# Designing a minibinder against elongation factor 1-beta

The target is elongation factor 1-beta from the TACK group.

Target sequence: MGKIGMVFRAILDGERKAIDIVKELKEKLGGLEVEVADYREEPIGFGVSQLMIFLVGPDNEDVSDRVEQILGETKGISSFELDRISRI

Starting binder: SNADNNPKRYGRPMSRAELRRKLDENRDFLEALGREGGMTADEAAREFLAIGERAGSYRLAYALFQRLMEQHRRALAQ

Co-folded model of the target and the binder:
């Protein structure tokens, strides 16, 4: 079974540091065999930052759904979108 | 799937023109934001278009705009 790469773009609400958000994501996503391969934080204006999150995991729709569910439940993430998805 | 119902997840990508239309639908807020920043509503709209271009997502720029708009509404309700 192949792997899938996912890039998410998230707006942070400023209540948590990006590094702490990423630590939590690594822990939760590890249980799904999803790796946080990289992340980048960039300010986008008005005191708000964007977090780009680069994920690699199983090519499994149930896993992808759980990834998005975890992002939606993560404190510190205000909004997010899937930027890119590709099979590897 | 559960992803389709996530309240934080955006849908399809937004074009530059679509962002401009959505900003113009809220021109009263653009005018208020512009006054605080010493700029016109049109200049404020162009700032959000530029944010979308730098961030790589017009939808994220609109999400920022909506967040600022909600903060403004809360301030007015007090």
């Amino acid at each position: 079974m192949g792997k899938i790469g996912m890039v998410f773009r998230a707006i942070l609400d400023g209540e948590r540091k990006a590094i702490d958000i990423v630590k939590e994501l690594k822990e939760k996503l590890g249980g799904l065999e999803v790796e946080v391969a990289d992340y980048r934080e960039e300010p986008i204006g008005f005191g708000v930052s964007q977090l780009m999150i680069f994920l690699v995991g199983p090519d499994n729709e149930d896993v992808s759904d759980r990834v998005e569910q975890i992002l939606g439940e993560t404190k510190g993430i205000s909004s997010f979108e899937l930027d890119r998805i590709s099979r590897i | 799937s559960n992803a389709d119902n996530n309240p934080k997840r955006y849908g399809r990508p937004m074009s530059r023109a679509e962002l401009r239309r959505k900003l113009d639908e809220n021109r009263d807020f653009l005018e208020a934001l512009g006054r605080e920043g010493g700029m016109t509503a049109d200049e404020a709209a162009r700032e959000f278009l530029a944010i979308g271009e730098r961030a790589g997502s017009y939808r994220l720029a609109y999400a920022l705009f909506q967040r600022l708009m909600e903060q403004h509404r809360r301030a007015l309700a007090q």

All structures here are computed, and each reported effect is a model's assessment of the interface, not a measurement.

## Step 1

Problem: Does the binder change R67L lose or gain predicted affinity relative to the starting design?

Solution: It gains a great deal of predicted affinity and becomes the running best. In helix 4, the arginine rests only against target D13. Leucine keeps that contact and adds target V48 and S78, while binder Q71 gains a hydrogen bond to the D13 backbone. Binder Y10 and L64 also reach target I11 and I44, respectively. Despite the nearby acid, this site seems to prefer a compact, nonpolar side chain.

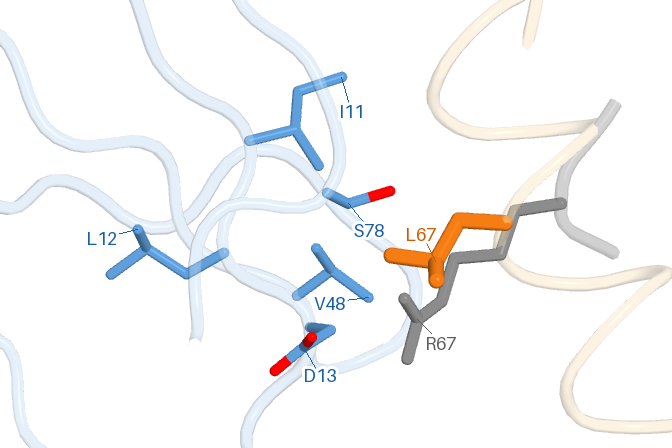
R67L near target D13, V48 and S78, with the old side chain gray, the new one orange and target residues blue. Dashes in these pictures mark polar contacts in a single prediction; only those that persist from model to model count as bonds in the text.

## Step 2

Problem: What does R54F/A63I do to the interaction with the target?

Solution: It greatly loosens the predicted interaction, so neither change is kept. Binder R54 in helix 3 grazes target I44, whereas phenylalanine finds no lasting partner. Binder A63 in helix 4 skims target I11 and S79, and isoleucine settles against I11. These small differences do not explain the loss, and neither change can be singled out.

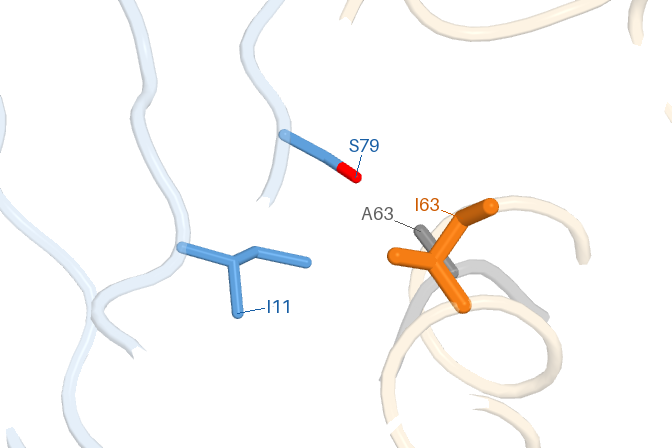
A63I beside target I11 and S79.

## Step 3

Problem: Estimate whether K8N/L68F improves, impairs or maintains binding.

Solution: It is predicted to impair binding severely and is dropped. Binder K8, in the loop near the N terminus, hydrogen-bonds to the backbone of target G72, T74 and I77, lies against G72, I77, S78 and F80, and pairs its own backbone with that of F80. The shorter asparagine holds none of these contacts, and the binder shifts on the target. In helix 4, either residue at position 68 touches target F46. Losing the lysine anchor is the likelier cause, though it is not tested alone.

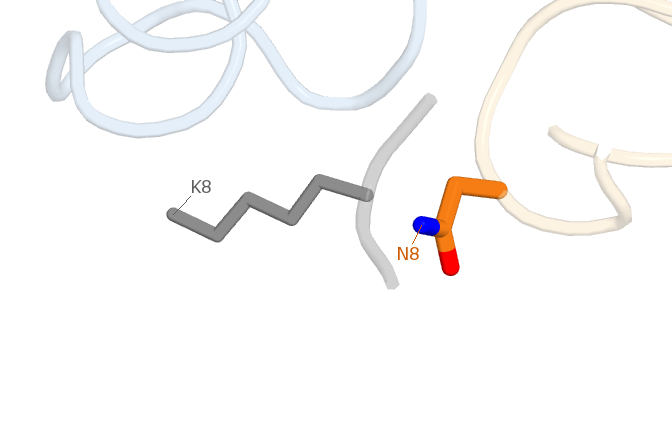
K8N, with the old binder laid onto the new pose.

## Step 4

Problem: Is I51L/L60A bad news for binding?

Solution: Yes, predicted binding suffers badly, and the running best stands. At position 51 in helix 3, leucine meets target I44 and F46 just as isoleucine does, although binder E47 loses touch with F46. In helix 4, L60 leans on target R9, whereas alanine hardly reaches target R9, I11 or E81. A gap left by the smaller side chain is a plausible cause, but this pair cannot establish it.

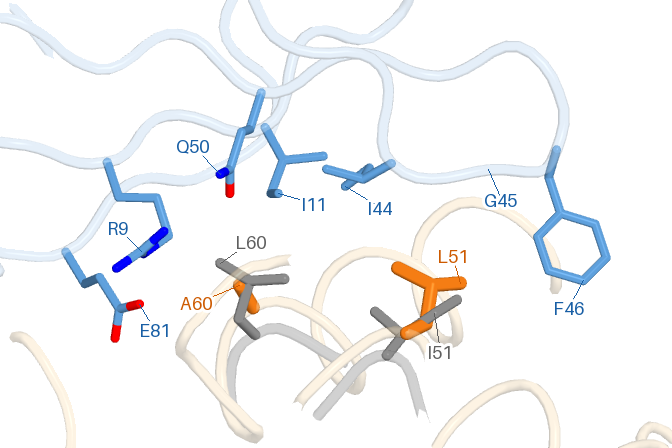
L60A and I51L among target R9, I11, I44, F46 and E81.

## Step 5

Problem: Does Y10I/G37E lose or gain affinity relative to the running best?

Solution: It gains predicted affinity, and both changes are carried forward. At loop position 10, isoleucine gives up tyrosine's contact with target I11 but still lies along target S79, F80 and E81, keeping the backbone hydrogen bond with F80. In helix 2, G37 has no steady partner, while glutamate reaches target F46, presumably through the nonpolar part of its side chain. Either change, or both, could supply the gain.

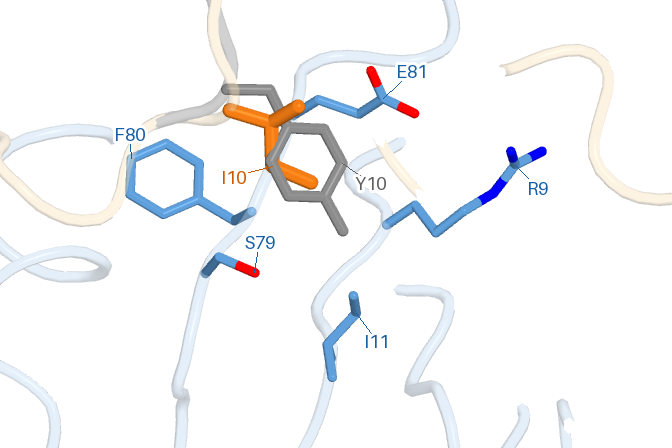
Y10I alongside target I11, S79, F80 and E81.

## Step 6

Problem: Say what S57R does to the interaction with the target.

Solution: Nothing notable; the predicted interaction holds, and serine stays. In a binder loop, S57 only brushes target R9 and E81. Arginine forms salt bridges with target E81 and D83, but it also brings a positive charge close to target R9, which loses its hydrogen bond to the backbone of binder A55. The benefits and costs appear to cancel.

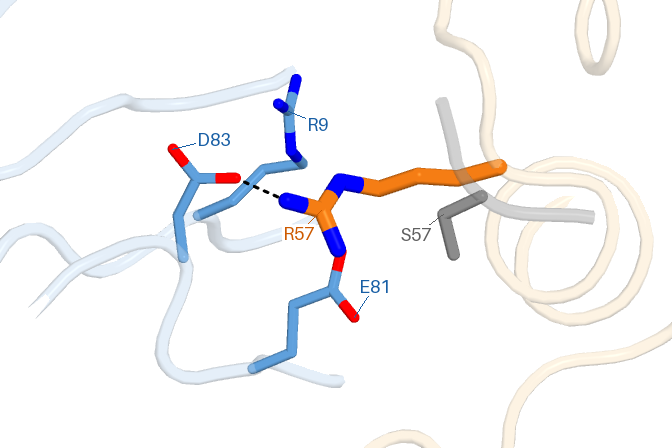
S57R with target R9, E81 and D83.

## Step 7

Problem: Is I10G likely to improve, impair or maintain binding?

Solution: It is expected to maintain binding, and the running best keeps I10. Glycine gives up the packing against target S79, F80 and E81, yet the backbone hydrogen bond with F80 survives. This suggests that the binder loop relies mainly on its backbone here, pairing with the target strand whether it carries tyrosine, isoleucine or glycine.

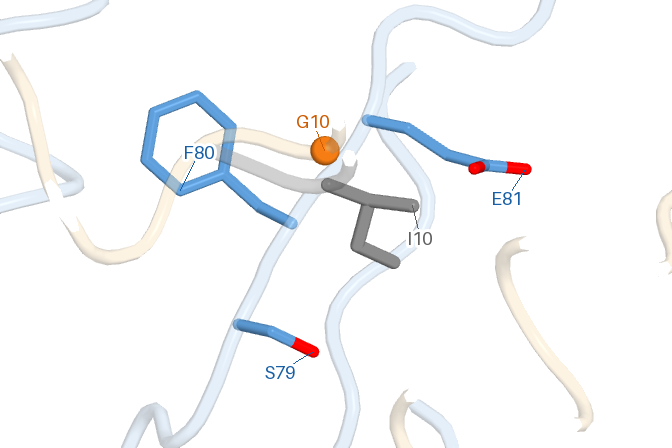
I10G next to target S79, F80 and E81.

## Step 8

Problem: Does N6D/L33T spell trouble for binding?

Solution: Yes, predicted binding suffers, and the pair is set aside. Binder N6 rests on target F80 from the loop, while aspartate makes no stable contact, perhaps because target E68 repels its charge. At position 33 in helix 2, threonine still touches target F46 but offers less nonpolar surface than leucine. Both changes could contribute.

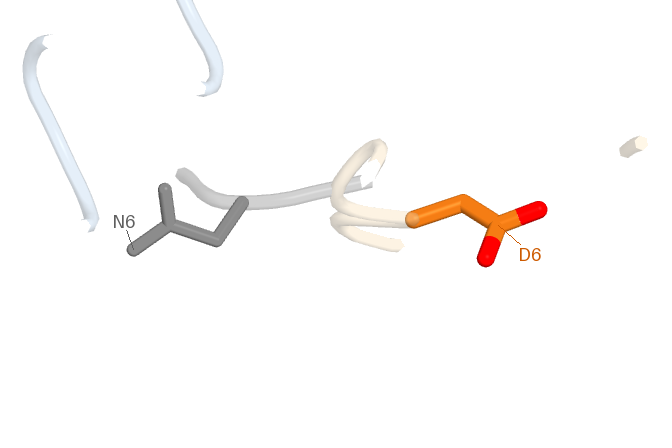
N6D, with the old binder superimposed on the new pose.

## Step 9

Problem: Relative to the running best, does E37F/L64Y lose or gain affinity?

Solution: It loses a great deal of predicted affinity and is not kept. Position 37 in helix 2 touches target F46 with either residue. In helix 4, L64 sits against target I44 and V48. Tyrosine adds target I11, G45 and F46, with hydrogen bonds to the backbone of the last two, while binder I51 loses its contact with F46. The added rings may crowd this patch, so extra contacts need not mean a better fit.

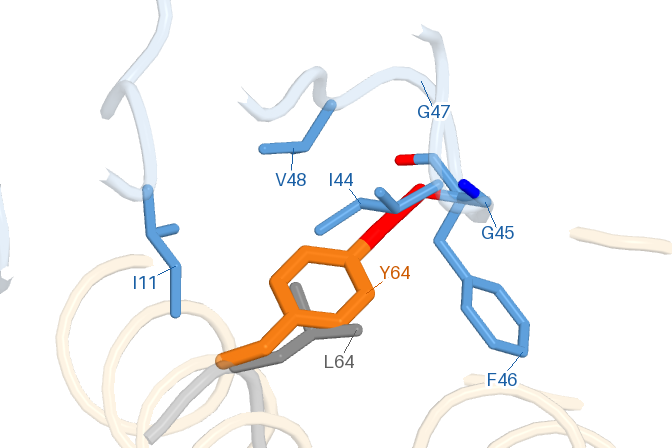
L64Y amid target I11, I44, G45, F46 and V48.

## Step 10

Problem: How does L64M/Q71Y affect the interaction with the target?

Solution: It loosens the modelled interaction, so both helix 4 changes are dropped. Methionine keeps leucine's contacts with target I44 and V48 and extends to G45 and F46. Tyrosine keeps glutamine's hydrogen bond to the target D13 backbone and also presses against that residue. Meanwhile, target V48 trades binder L67 for L68 as a partner. That rearrangement may be costly, but the contacts give no clear explanation.

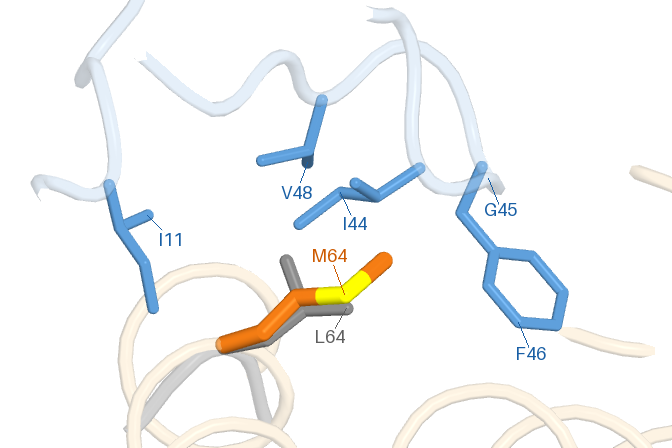
L64M near target I44, G45, F46 and V48.

## Step 11

Problem: Estimate whether E37I improves, impairs or maintains binding.

Solution: It is predicted to maintain binding, and E37 stays. Glutamate and isoleucine both reach from helix 2 to target F46. Since an acid and a hydrocarbon serve about equally well, the charge at position 37 seems to matter little.

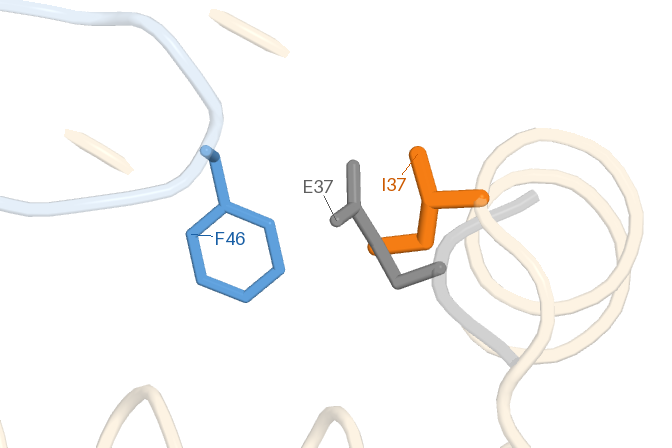
E37I beside target F46.

## Step 12

Problem: Is L67N bad news for binding?

Solution: Yes, predicted binding falls sharply, and leucine is retained. From helix 4, L67 nestles against target D13, V48 and S78. Asparagine replaces that packing with a hydrogen bond to S78, and binder Q71 loses its bond to the target D13 backbone. With both arginine and asparagine faring much worse than leucine, this site appears to reward nonpolar packing over polar interactions.

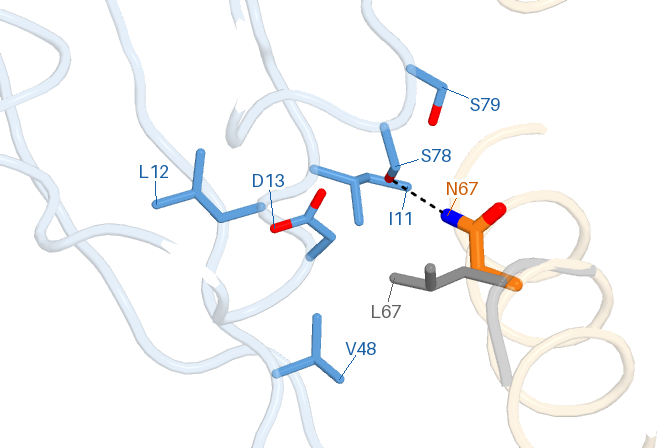
L67N with target D13, V48 and S78.

## Step 13

Problem: Does L60Y lose or gain affinity compared with the running best?

Solution: It gains predicted affinity and becomes the running best. In helix 4, leucine touches target R9 and I11. Tyrosine keeps both, extends to target I44 and E81, and hydrogen-bonds to target Q50. Binder L64 also picks up target I11. A broad ring with a polar tip seems well matched to these strands, where nonpolar and polar side chains lie together.

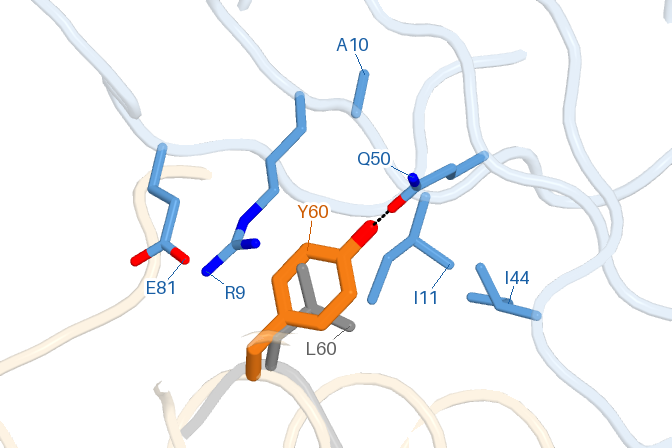
L60Y among target R9, I11, I44, Q50 and E81.

## Step 14

Problem: Say what the binder changes R9D/E47W do to the interaction.

Solution: They greatly loosen the predicted interaction and are discarded. In the loop, binder R9 forms a salt bridge with target E68 and lies against target F80. Aspartate reverses the charge and keeps neither contact. In helix 3, position 47 touches target F46 with either residue, while the backbone of binder A55 loses its hydrogen bond to target R9. The broken salt bridge is a reasonable suspect, though tryptophan's bulk may contribute.

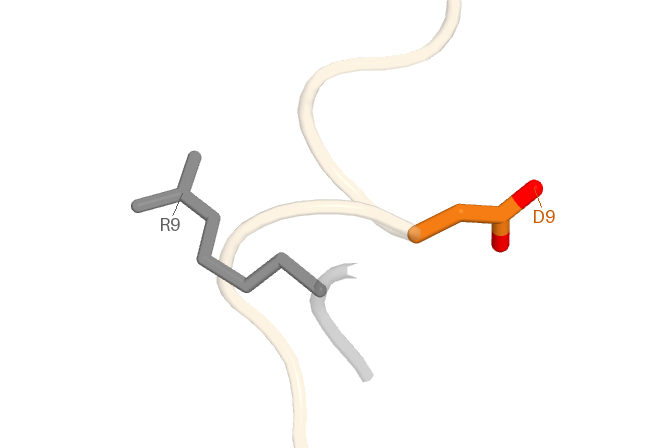
Binder R9D, with the old binder overlaid on the new pose.

## Step 15

Problem: Would F48W improve, impair or maintain binding?

Solution: It is expected to impair binding heavily, so F48 stays. This helix 3 phenylalanine lies against target F46, whereas tryptophan has no consistent contact with the target. Binder E47 also loses F46, although binder L68 gains target V48. The larger ring probably cannot fit the space that phenylalanine fills.

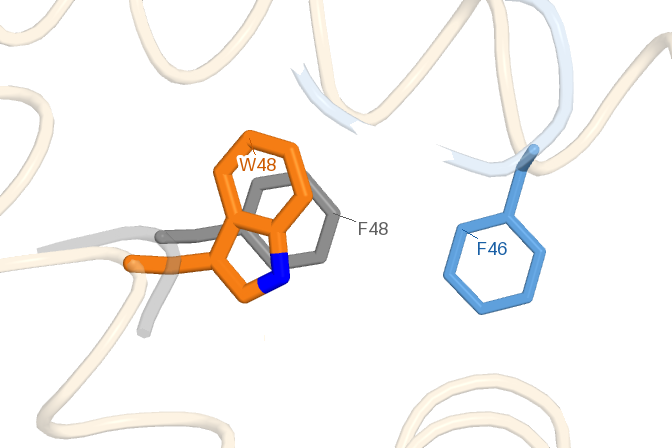
F48W near target F46.

## Step 16

Problem: Is A3L/I51L bad news for binding?

Solution: No, the news is neutral: predicted binding is about the same, and the running best stands. Loop position 3 exchanges a faint contact with target E68 for one with target Q69. In helix 3, I51 rests on target F46, while leucine merely grazes target I44. This tolerance points toward L60A as the cause of the loss in step 4, although the surrounding sequence differs.

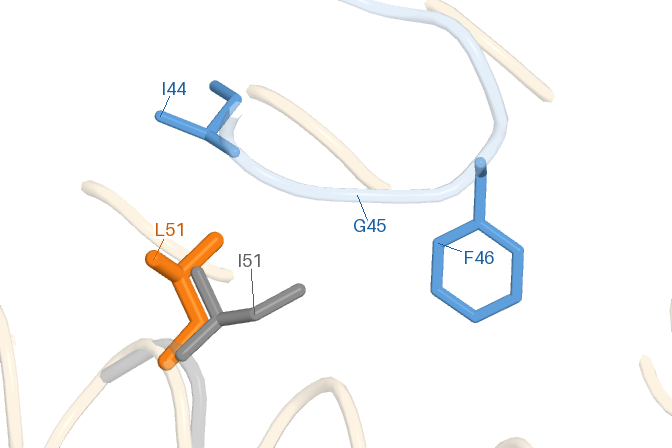
I51L alongside target I44, G45 and F46.

## Step 17

Problem: Does A55P lose or gain affinity relative to the running best?

Solution: It loses predicted affinity, and alanine is kept. With either residue, the backbone at this helix 3 position hydrogen-bonds to target R9, so the contacts do not account for the result. Proline restricts backbone geometry and lacks an amide hydrogen, which may strain the helix.

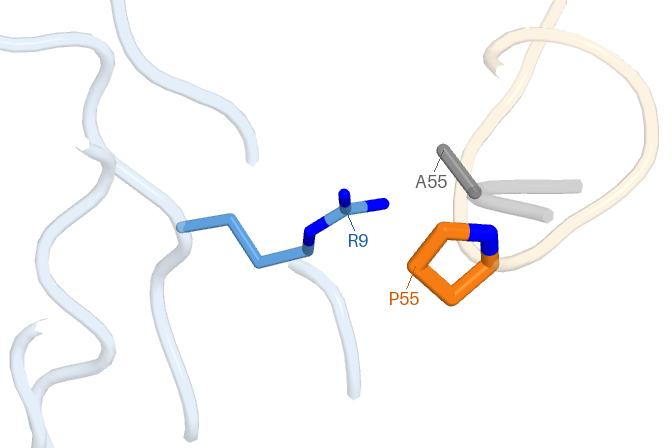
A55P next to target R9.

## Step 18

Problem: What does R54F/L68W do to the interaction with the target?

Solution: It greatly loosens the predicted interaction and is not kept. In the running best, R54 in helix 3 brushes target I44, and L68 in helix 4 sits against target F46. The variant cannot be placed reliably on the target, so its contacts are unknown. Tryptophan may overfill the space around F46, but R54F also features in the loss in step 2, and neither change is tested alone.

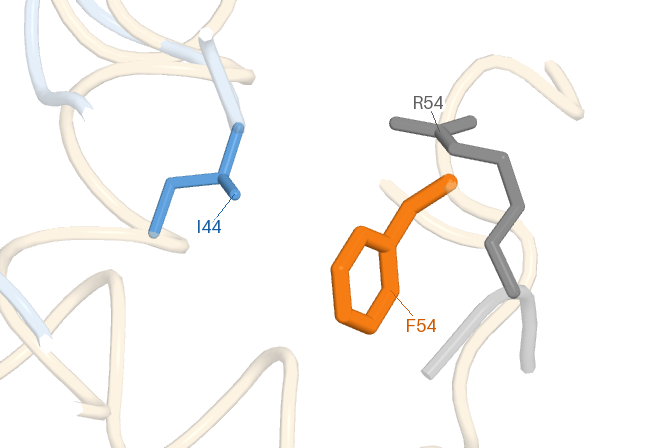
R54F near target I44, with the variant laid onto the earlier design's pose.

## The best design and what the target favors

The best design comes from step 13. It carries Y10I/G37E/L60Y/R67L, has a confidently modelled interface and is predicted to bind far better than the start.

Final binder: SNADNNPKRIGRPMSRAELRRKLDENRDFLEALGREEGMTADEAAREFLAIGERAGSYRYAYALFQLLMEQHRRALAQ

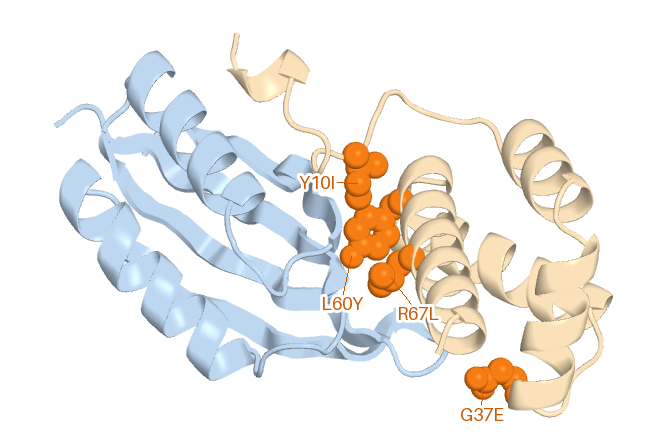
The whole final complex, with the target pale blue, the binder pale orange and the side chains that differ from the start as orange spheres.

On binder helix 4, the predictions favor leucine at 67, against target D13 and S78, and tyrosine at 60, spanning the target strands and bonding to Q50. Both preferences are supported by single changes.

Around target F46, they favor close packing from binder L33, E37, E47, F48, I51 and L68, with L64 covering target I11, I44 and V48. Phenylalanine suits position 48, while 37 and 51 tolerate some variation.

In the binder's N-terminal loop, they favor long, positive side chains: K8 for the target backbone at G72, T74 and I77, and R9 for target E68. That evidence comes from paired changes and is less certain. Position 10 appears to need mainly its backbone.

The predictions argue against arginine or asparagine at binder position 67, tryptophan at 48 and proline at 55. More tentatively, they disfavor acids at 6 and 9, alanine at 60, and aromatic rings at 54, 64 and 68.